Residue replacements in a minibinder against ribosomal protein bS20

The target was small ribosomal subunit protein bS20 from the Cyanobacteriota/Melainabacteria group.

Target sequence: MANIKSAKKRIEVAERNRKRNVFFKSSVRTAIRRVNEALVAYDENKDADAVKAALSKVFSLIDRCVLKGIYHKNTAARYKSRANQRVKLRLTAS

Starting binder sequence: MVELQRRVINRLLANPRLSPSARSKLEATLRAVDGASEEDDDAIHDLWKAIDRVIVQIKAEERAQ

A model of the two together, with the target as the first chain:
């Protein structure tokens, strides 16, 4: 039978994990927004390195989310593929 | 995300040399953005693809002048 101390510990761990997950998911959303902003700027400035740097950050954060159990590998692969396909399309359009 | 999509579409629509085809596609896409949910990742992605395709079309049409 779990005692009050054990139940309190589980609540505290669950809350800490939830806050961690929200933080990392928010970071991924922000990084994806920055890729989209870099693509908009690319139409004018043709700065491919800025777009690639933003994409690299998205990949890094998604990989960290997989390692921490926040994303399933299939979810991560889908998000990476989508971002990569869009960047490839926009950078090769001339 | 839908806010950025609207800003991009409206900026593209402000182009006075926009072909009727590109304009029609942008207007249809804007209506779809207005009906989209921020939480529907698949829909948001499909809207970005539609926007990207029109951007590519506009660039190609400008070269063909």
């Amino acid at each position: 039978m779990a005692n009050i101390k054990s139940a309190k510990k589980r609540i505290e761990v669950a809350e800490r994990n939830r806050k961690r997950n929200v933080f990392f998911k928010s970071s991924v959303r922000t990084a994806i927004r920055r890729v989209n902003e870099a693509l908009v700027a690319y139409d004018e400035n043709k700065d491919a390195d800025a777009v690639k740097a933003a994409l690299s950050k998205v990949f890094s954060l998604i990989d960290r989310c997989v390692l921490k159990g926040i994303y399933h590998k299939n979810t991560a692969a889908r998000y990476k593929s989508r971002a990569n396909q869009r960047v490839k399309l926009r950078l090769t359009a001339s | 995300m839908v806010e950025l999509q609207r800003r991009v579409i409206n900026r593209l629509l402000a182009n006075p040399r926009l072909s009727p085809s590109a304009r029609s596609k942008l207007e249809a896409t804007l209506r779809a953005v207005d009906g989209a949910s921020e939480e529907d990742d698949d829909a948001i992605h499909d809207l970005w693809k539609a926007i990207d395709r029109v951007i590519v079309q506009i660039k190609a049409e400008e070269r063909a002048q």

All structures and binding effects described here were computed by a model, and experiments might show something different.

Trial 1 put glutamate in place of binder Met1, which grazed target Ile32 and Asn36, and proline in place of Asp52, which formed salt bridges with target Arg86 and Arg90. Computed binding went down sharply against the starting design, which remained the reference, meaning the best design so far. The variant could not be placed reliably. Proline removed a negative charge and, lacking a backbone amide hydrogen, may also have disrupted the binder's third helix.

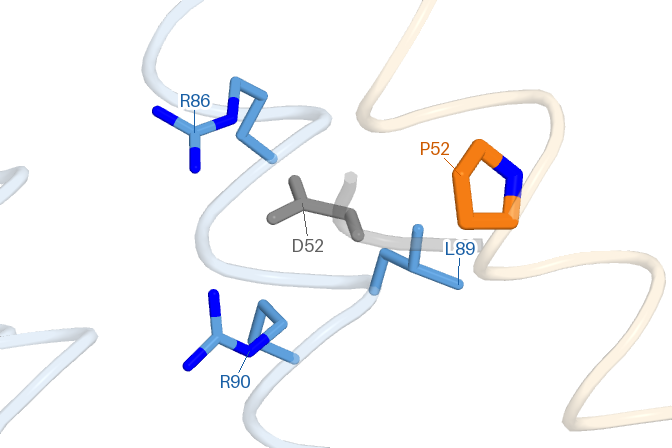
Proline in place of Asp52, overlaid on the reference pose, with the old side chain gray, the new one orange, and target Arg86, Leu89 and Arg90 blue. Dashes in these pictures mark polar contacts in a single prediction; the text follows the consensus of the predictions, so the two can differ.

Trial 2 tested isoleucine in place of Met1 and glycine in place of Arg11, a first-helix residue that brushed target Val40 and Glu44. The variant was a poorer predicted binder. Ile1 rested against target Arg33 and binder Leu4 reached target Glu37, but Gly11 held no lasting contact. Glycine's flexibility may have loosened the helix enough to outweigh those gains.

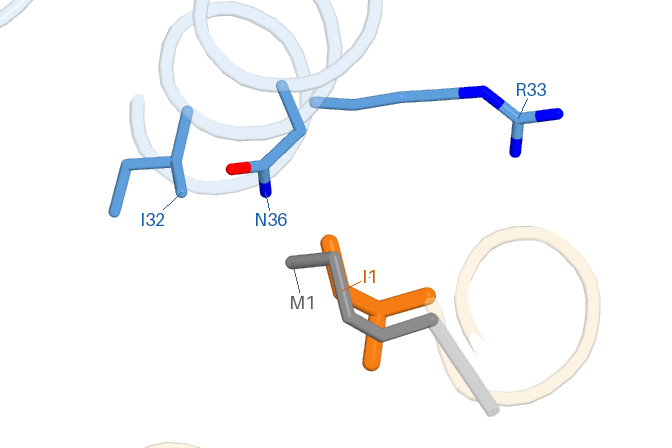
Isoleucine in place of Met1, with target Ile32, Arg33 and Asn36.

Trial 3 introduced tyrosine in place of Val8, which skimmed target Val40 from the first helix, and alanine in place of Trp48, which lay against target Asn36 and Arg86 from the third. Computed binding went up, and this design became the reference. Tyr8 packed against target Val40 and Asp43 and hydrogen-bonded to Asp43 and Arg90, while Ala48 kept only the Arg86 contact. Binder Asp41 lost a hydrogen bond to target Tyr79, and binder Lys59 a salt bridge to target Asp43. The tyrosine's ring and hydroxyl plausibly compensated, although neither replacement was tested alone.

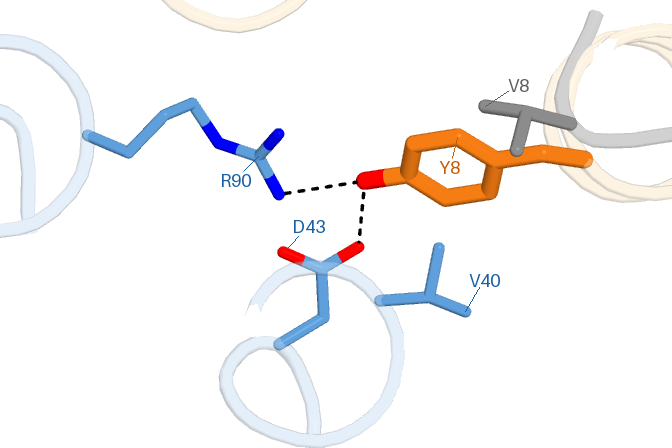
Tyrosine in place of Val8, with target Val40, Asp43 and Arg90.

In the reference, third-helix residues Asp41 and Asp42 formed salt bridges with target Arg29 and Arg82, respectively. Trial 4 put glutamate in place of Asp41 and leucine in place of Asp42. The predicted effect was strongly negative. Both bridges gave way to glancing contacts. Leucine had no charge to offer, and glutamate's extra carbon may have left its carboxylate out of position.

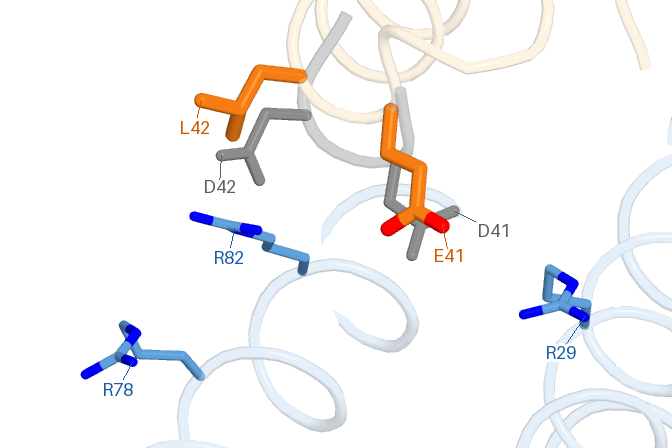
Glutamate in place of Asp41 and leucine in place of Asp42, with target Arg29, Arg78 and Arg82.

Trial 5 used aspartate in place of Glu39, a loop residue with a backbone hydrogen bond to target Arg29, and leucine in place of Ala48, which touched target Arg86. The design was predicted to bind more weakly. Leu48 reached target Asn36 as well as Arg86, but Asp39 had no stable partner, and binder His45 lost contact with target Arg86. Losing the loop's hold may have contributed.

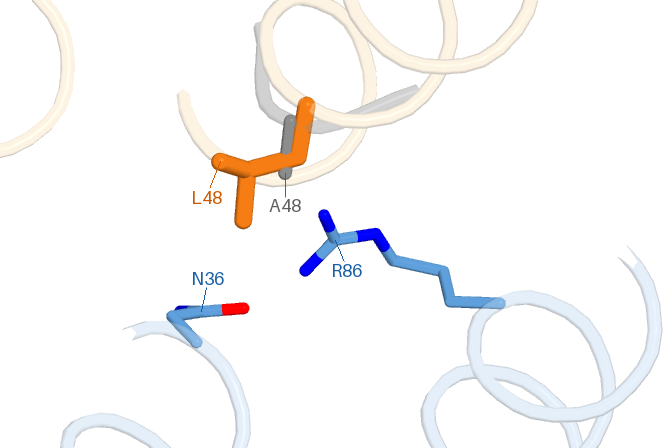
Leucine in place of Ala48, with target Asn36 and Arg86.

Trial 6 put phenylalanine in place of Met1, now resting on target Arg33 and Asn36, and glutamate in place of third-helix His45, which lay against target Arg82 and Arg86. This was a far poorer predicted binder, with no dependable pose. An acid beside arginines might have seemed attractive, but there were no reliable contacts to show which replacement was responsible.

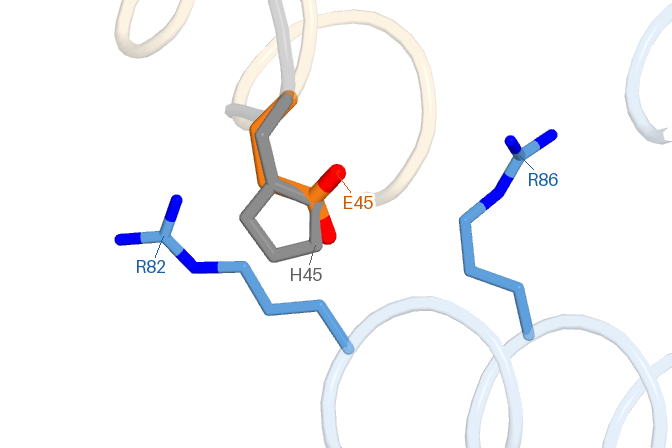
Glutamate in place of His45, with target Arg82 and Arg86.

Trial 7 combined glutamate in place of Met1 with histidine in place of Tyr8, the hydrogen-bond partner of target Asp43 and Arg90. Computed binding fell steeply. Glu1 only grazed target Arg33 and Asn36, where methionine had packed. His8 kept target Val40 and the bond to Asp43 but missed Arg90. Poorer packing at the chain's start and histidine's shorter reach could both have mattered.

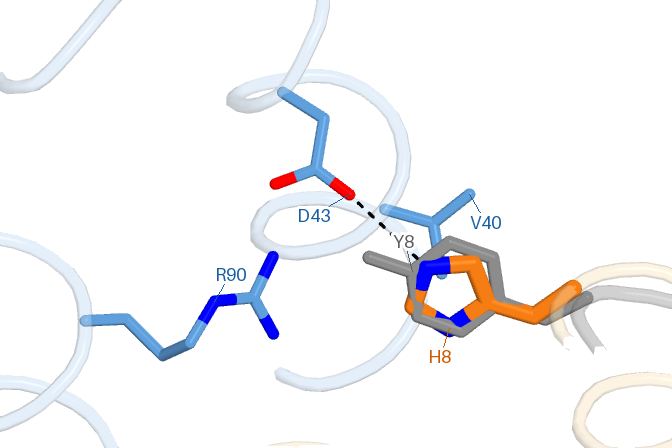
Histidine in place of Tyr8, with target Val40, Asp43 and Arg90.

Trial 8 changed two polar partners of target Arg29, with tryptophan in place of Glu39 and leucine in place of Asp41. The variant was predicted to bind much more weakly. Both new side chains lay against Arg29, and Leu41 also met target Ile32 and Tyr79. Nonpolar packing apparently could not repay the loss of a hydrogen bond and a salt bridge at this charged site.

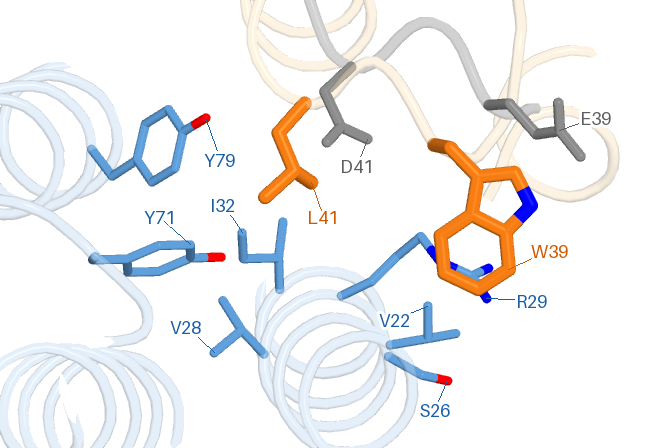
Leucine in place of Asp41 and tryptophan in place of Glu39, with target residues including Arg29, Ile32 and Tyr79.

Trial 9 tried glutamine in place of His45, which contacted target Arg82 and Arg86, and glutamate in place of Asp52, which bridged target Arg86 and Arg90. The predicted effect was large and negative, and the binder's placement was uncertain. Although both replacements were chemically mild, the histidine's flat ring or the aspartate's short reach may have been important for the fit.

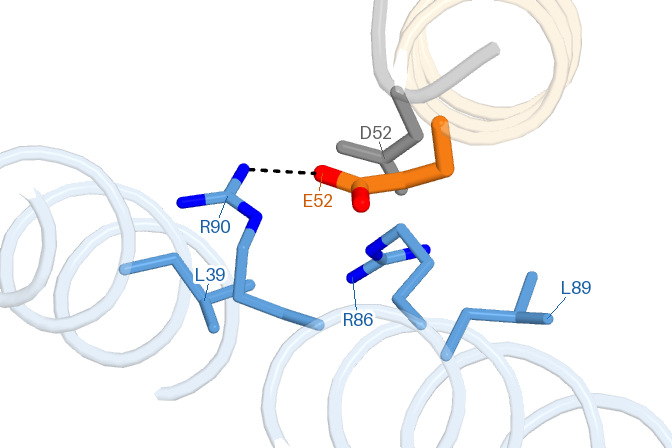
Glutamate in place of Asp52, with target Leu39, Arg86, Leu89 and Arg90.

Trial 10 put aspartate in place of Met1, beside target Arg33 and Asn36, and glutamate in place of Arg11, which lightly touched target Val40 and Asp43. Computed binding dropped greatly, and no trustworthy pose emerged. Glu11 might have been repelled by target Asp43 and Glu44, and a short acid was unlikely to reproduce methionine's packing.

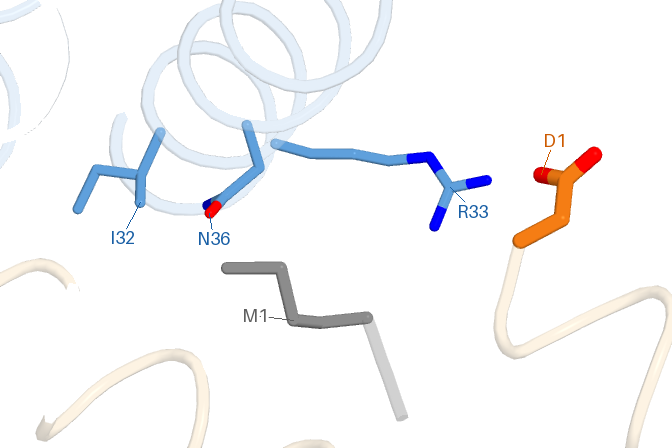
Aspartate in place of Met1, overlaid on the reference pose, with target Ile32, Arg33 and Asn36.

Trial 11 had glutamine in place of Ala48, next to target Arg86, and alanine in place of third-helix Lys59, which sat near the like charge of target Lys46. It gave a much poorer predicted binder. Gln48 still met target Arg86, binder His45 no longer did, and Ala59 brushed target Ala93. These modest shifts did not explain so large a loss.

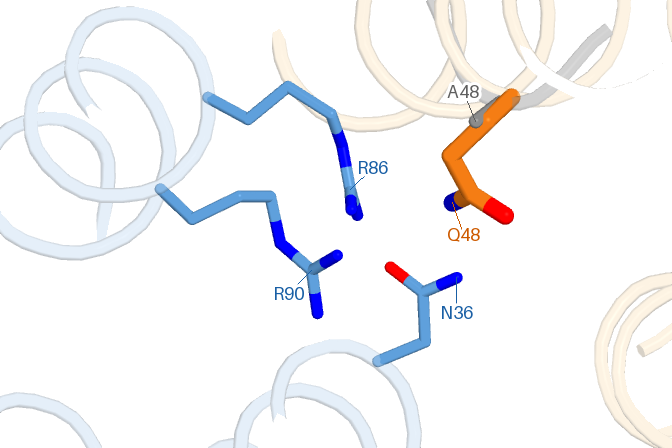
Glutamine in place of Ala48, with target Asn36, Arg86 and Arg90.

Trial 12 put tyrosine in place of both Met1, on target Arg33 and Asn36, and His45, on target Arg82 and Arg86. Much weaker binding was predicted. Tyr45 retained both partners, Tyr1 kept only Arg33, and binder Arg11 gained a salt bridge to target Glu44. The contacts left the size of the drop unexplained.

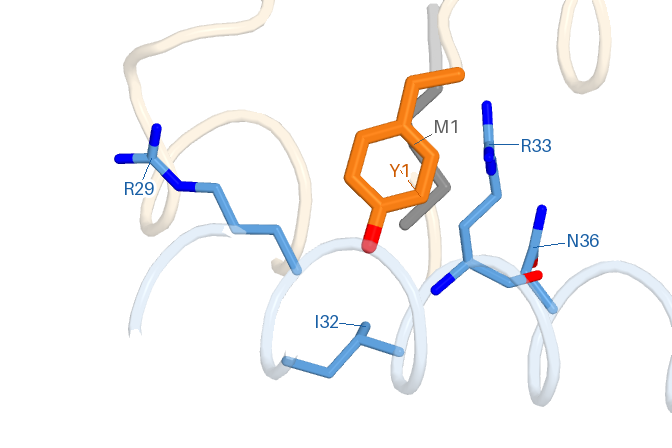
Tyrosine in place of Met1, with target Arg29, Ile32, Arg33 and Asn36.

Trial 13 paired isoleucine in place of Tyr8, which engaged target Val40, Asp43 and Arg90, with tyrosine in place of Ala48, beside target Arg86. Computed binding went far down, and the model could not settle on a pose. Isoleucine's side chain could make none of Tyr8's hydrogen bonds, a likely cost, though Tyr48 may have contributed too.

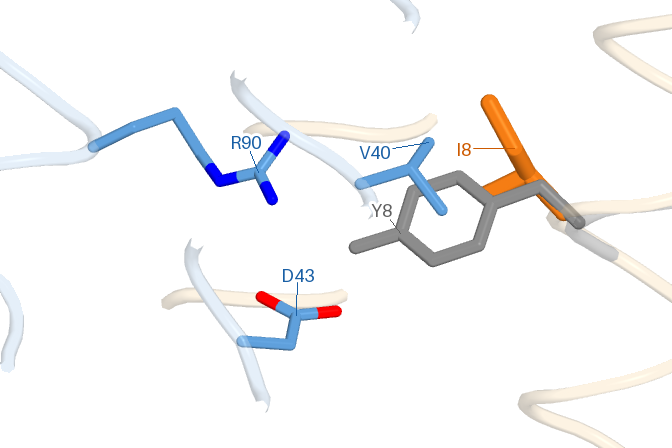
Isoleucine in place of Tyr8, overlaid on the reference pose, with target Val40, Asp43 and Arg90.

Trial 14 introduced aspartate in place of first-helix Leu4, which rested on target Asn36 and Glu37, and tryptophan in place of Asp52, the partner of target Arg86 and Arg90. The predicted effect was severely negative, with no reliable placement. Asp4 probably brought a like charge toward target Glu37, while tryptophan could not preserve the salt bridges.

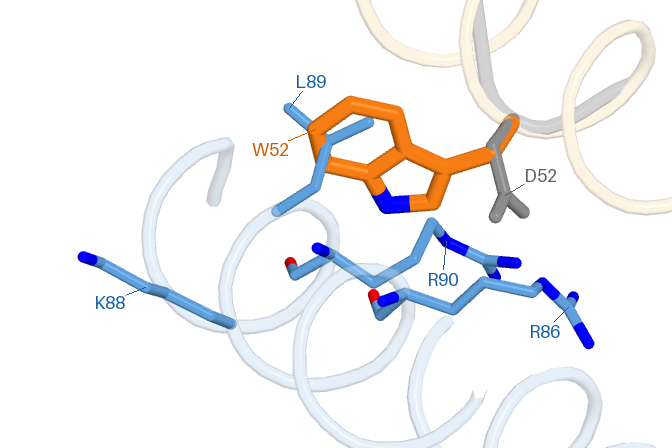
Tryptophan in place of Asp52, overlaid on the reference pose, with target Arg86, Lys88, Leu89 and Arg90.

Trial 15 again used histidine in place of Tyr8, this time with asparagine in place of Asp42, which bridged to target Arg82. The result was a poorer predicted binder. His8 touched target Val40 without either of tyrosine's hydrogen bonds. Asn42 hydrogen-bonded to target Arg82, and binder Asp41 regained its bond to target Tyr79. These bonds probably fell short of replacing the charge pair and the tyrosine's interactions.

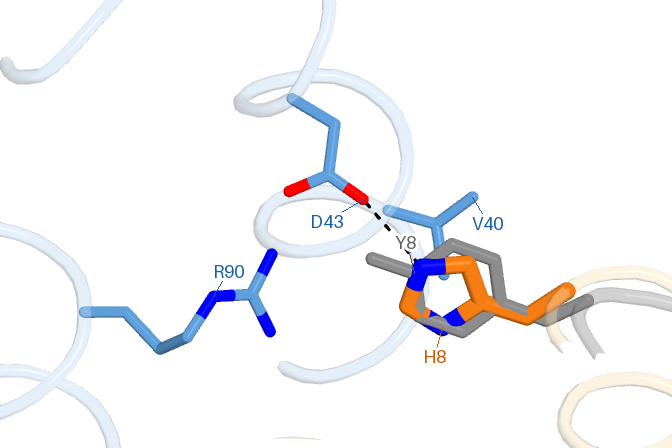
Histidine in place of Tyr8, with target Val40, Asp43 and Arg90.

Trial 16 put glutamate in place of Asp42, the partner of target Arg82, and tryptophan back in place of Ala48, beside target Arg86. The design was predicted to bind more tightly and became the reference. Glu42 bridged both target Arg78 and Arg82, and Trp48 covered target Asn36 and Arg86. The longer acid, the broad ring or both apparently outweighed binder His45 leaving target Arg86 and binder Arg7 approaching the like charge of target Arg33.

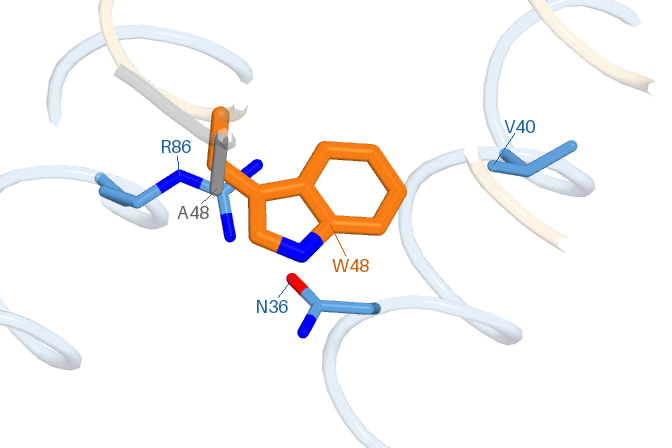
Tryptophan in place of Ala48, with target Asn36, Val40 and Arg86.

Trial 17 tested glutamine in place of Glu38, a loop residue without a consistent target contact, and tryptophan in place of third-helix Val56, which touched target Leu89. Computed binding went down. Gln38 remained unengaged, while Trp56 spread over target Leu89, Thr92 and Ala93. The added contacts did not account for the loss, which might have reflected awkward bulk or reduced negative charge.

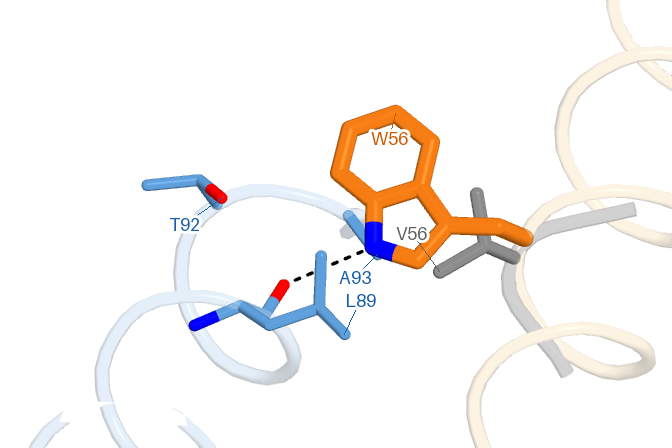
Tryptophan in place of Val56, with target Leu89, Thr92 and Ala93.

The best design overall came from trial 16. It was a far better predicted binder than the start, and its interface was modelled with confidence. With Trp48 restored, it differed only by tyrosine in place of Val8 and glutamate in place of Asp42.

Final binder sequence: MVELQRRYINRLLANPRLSPSARSKLEATLRAVDGASEEDDEAIHDLWKAIDRVIVQIKAEERAQ

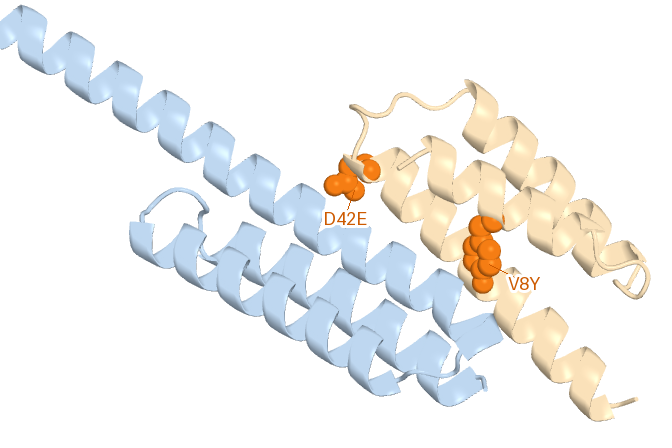
The final complex, with the target pale blue, the binder pale orange, and the changed side chains, Tyr8 and Glu42, as orange spheres.

Taken together, the predictions favored a third helix that presented acids to the target's arginines: Asp41 to Arg29, Glu42 to Arg78 and Arg82, and Asp52 to Arg86 and Arg90. Length seemed to matter along with charge, since glutamate appeared in an improved design at binder position 42 but in much poorer ones at 41 and 52. Between these acids, His45 lay against target Arg82, and every variant lacking it fared badly. Trp48 covered target Asn36 and Arg86, although alanine there was also compatible with a predicted gain.

At the start of the binder and along its first helix, the predictions favored nonpolar Met1 and Leu4 against target Arg33, Asn36 and Glu37. They also favored tyrosine at position 8, with a ring to cover target Val40 and the reach to hydrogen-bond with target Asp43 and Arg90.

They disfavored trading salt bridges for nonpolar bulk, putting proline or glycine in the helices, and placing acids at binder positions 1, 4, 11 or 45. Because every trial changed two residues, these preferences for individual positions remained inferences.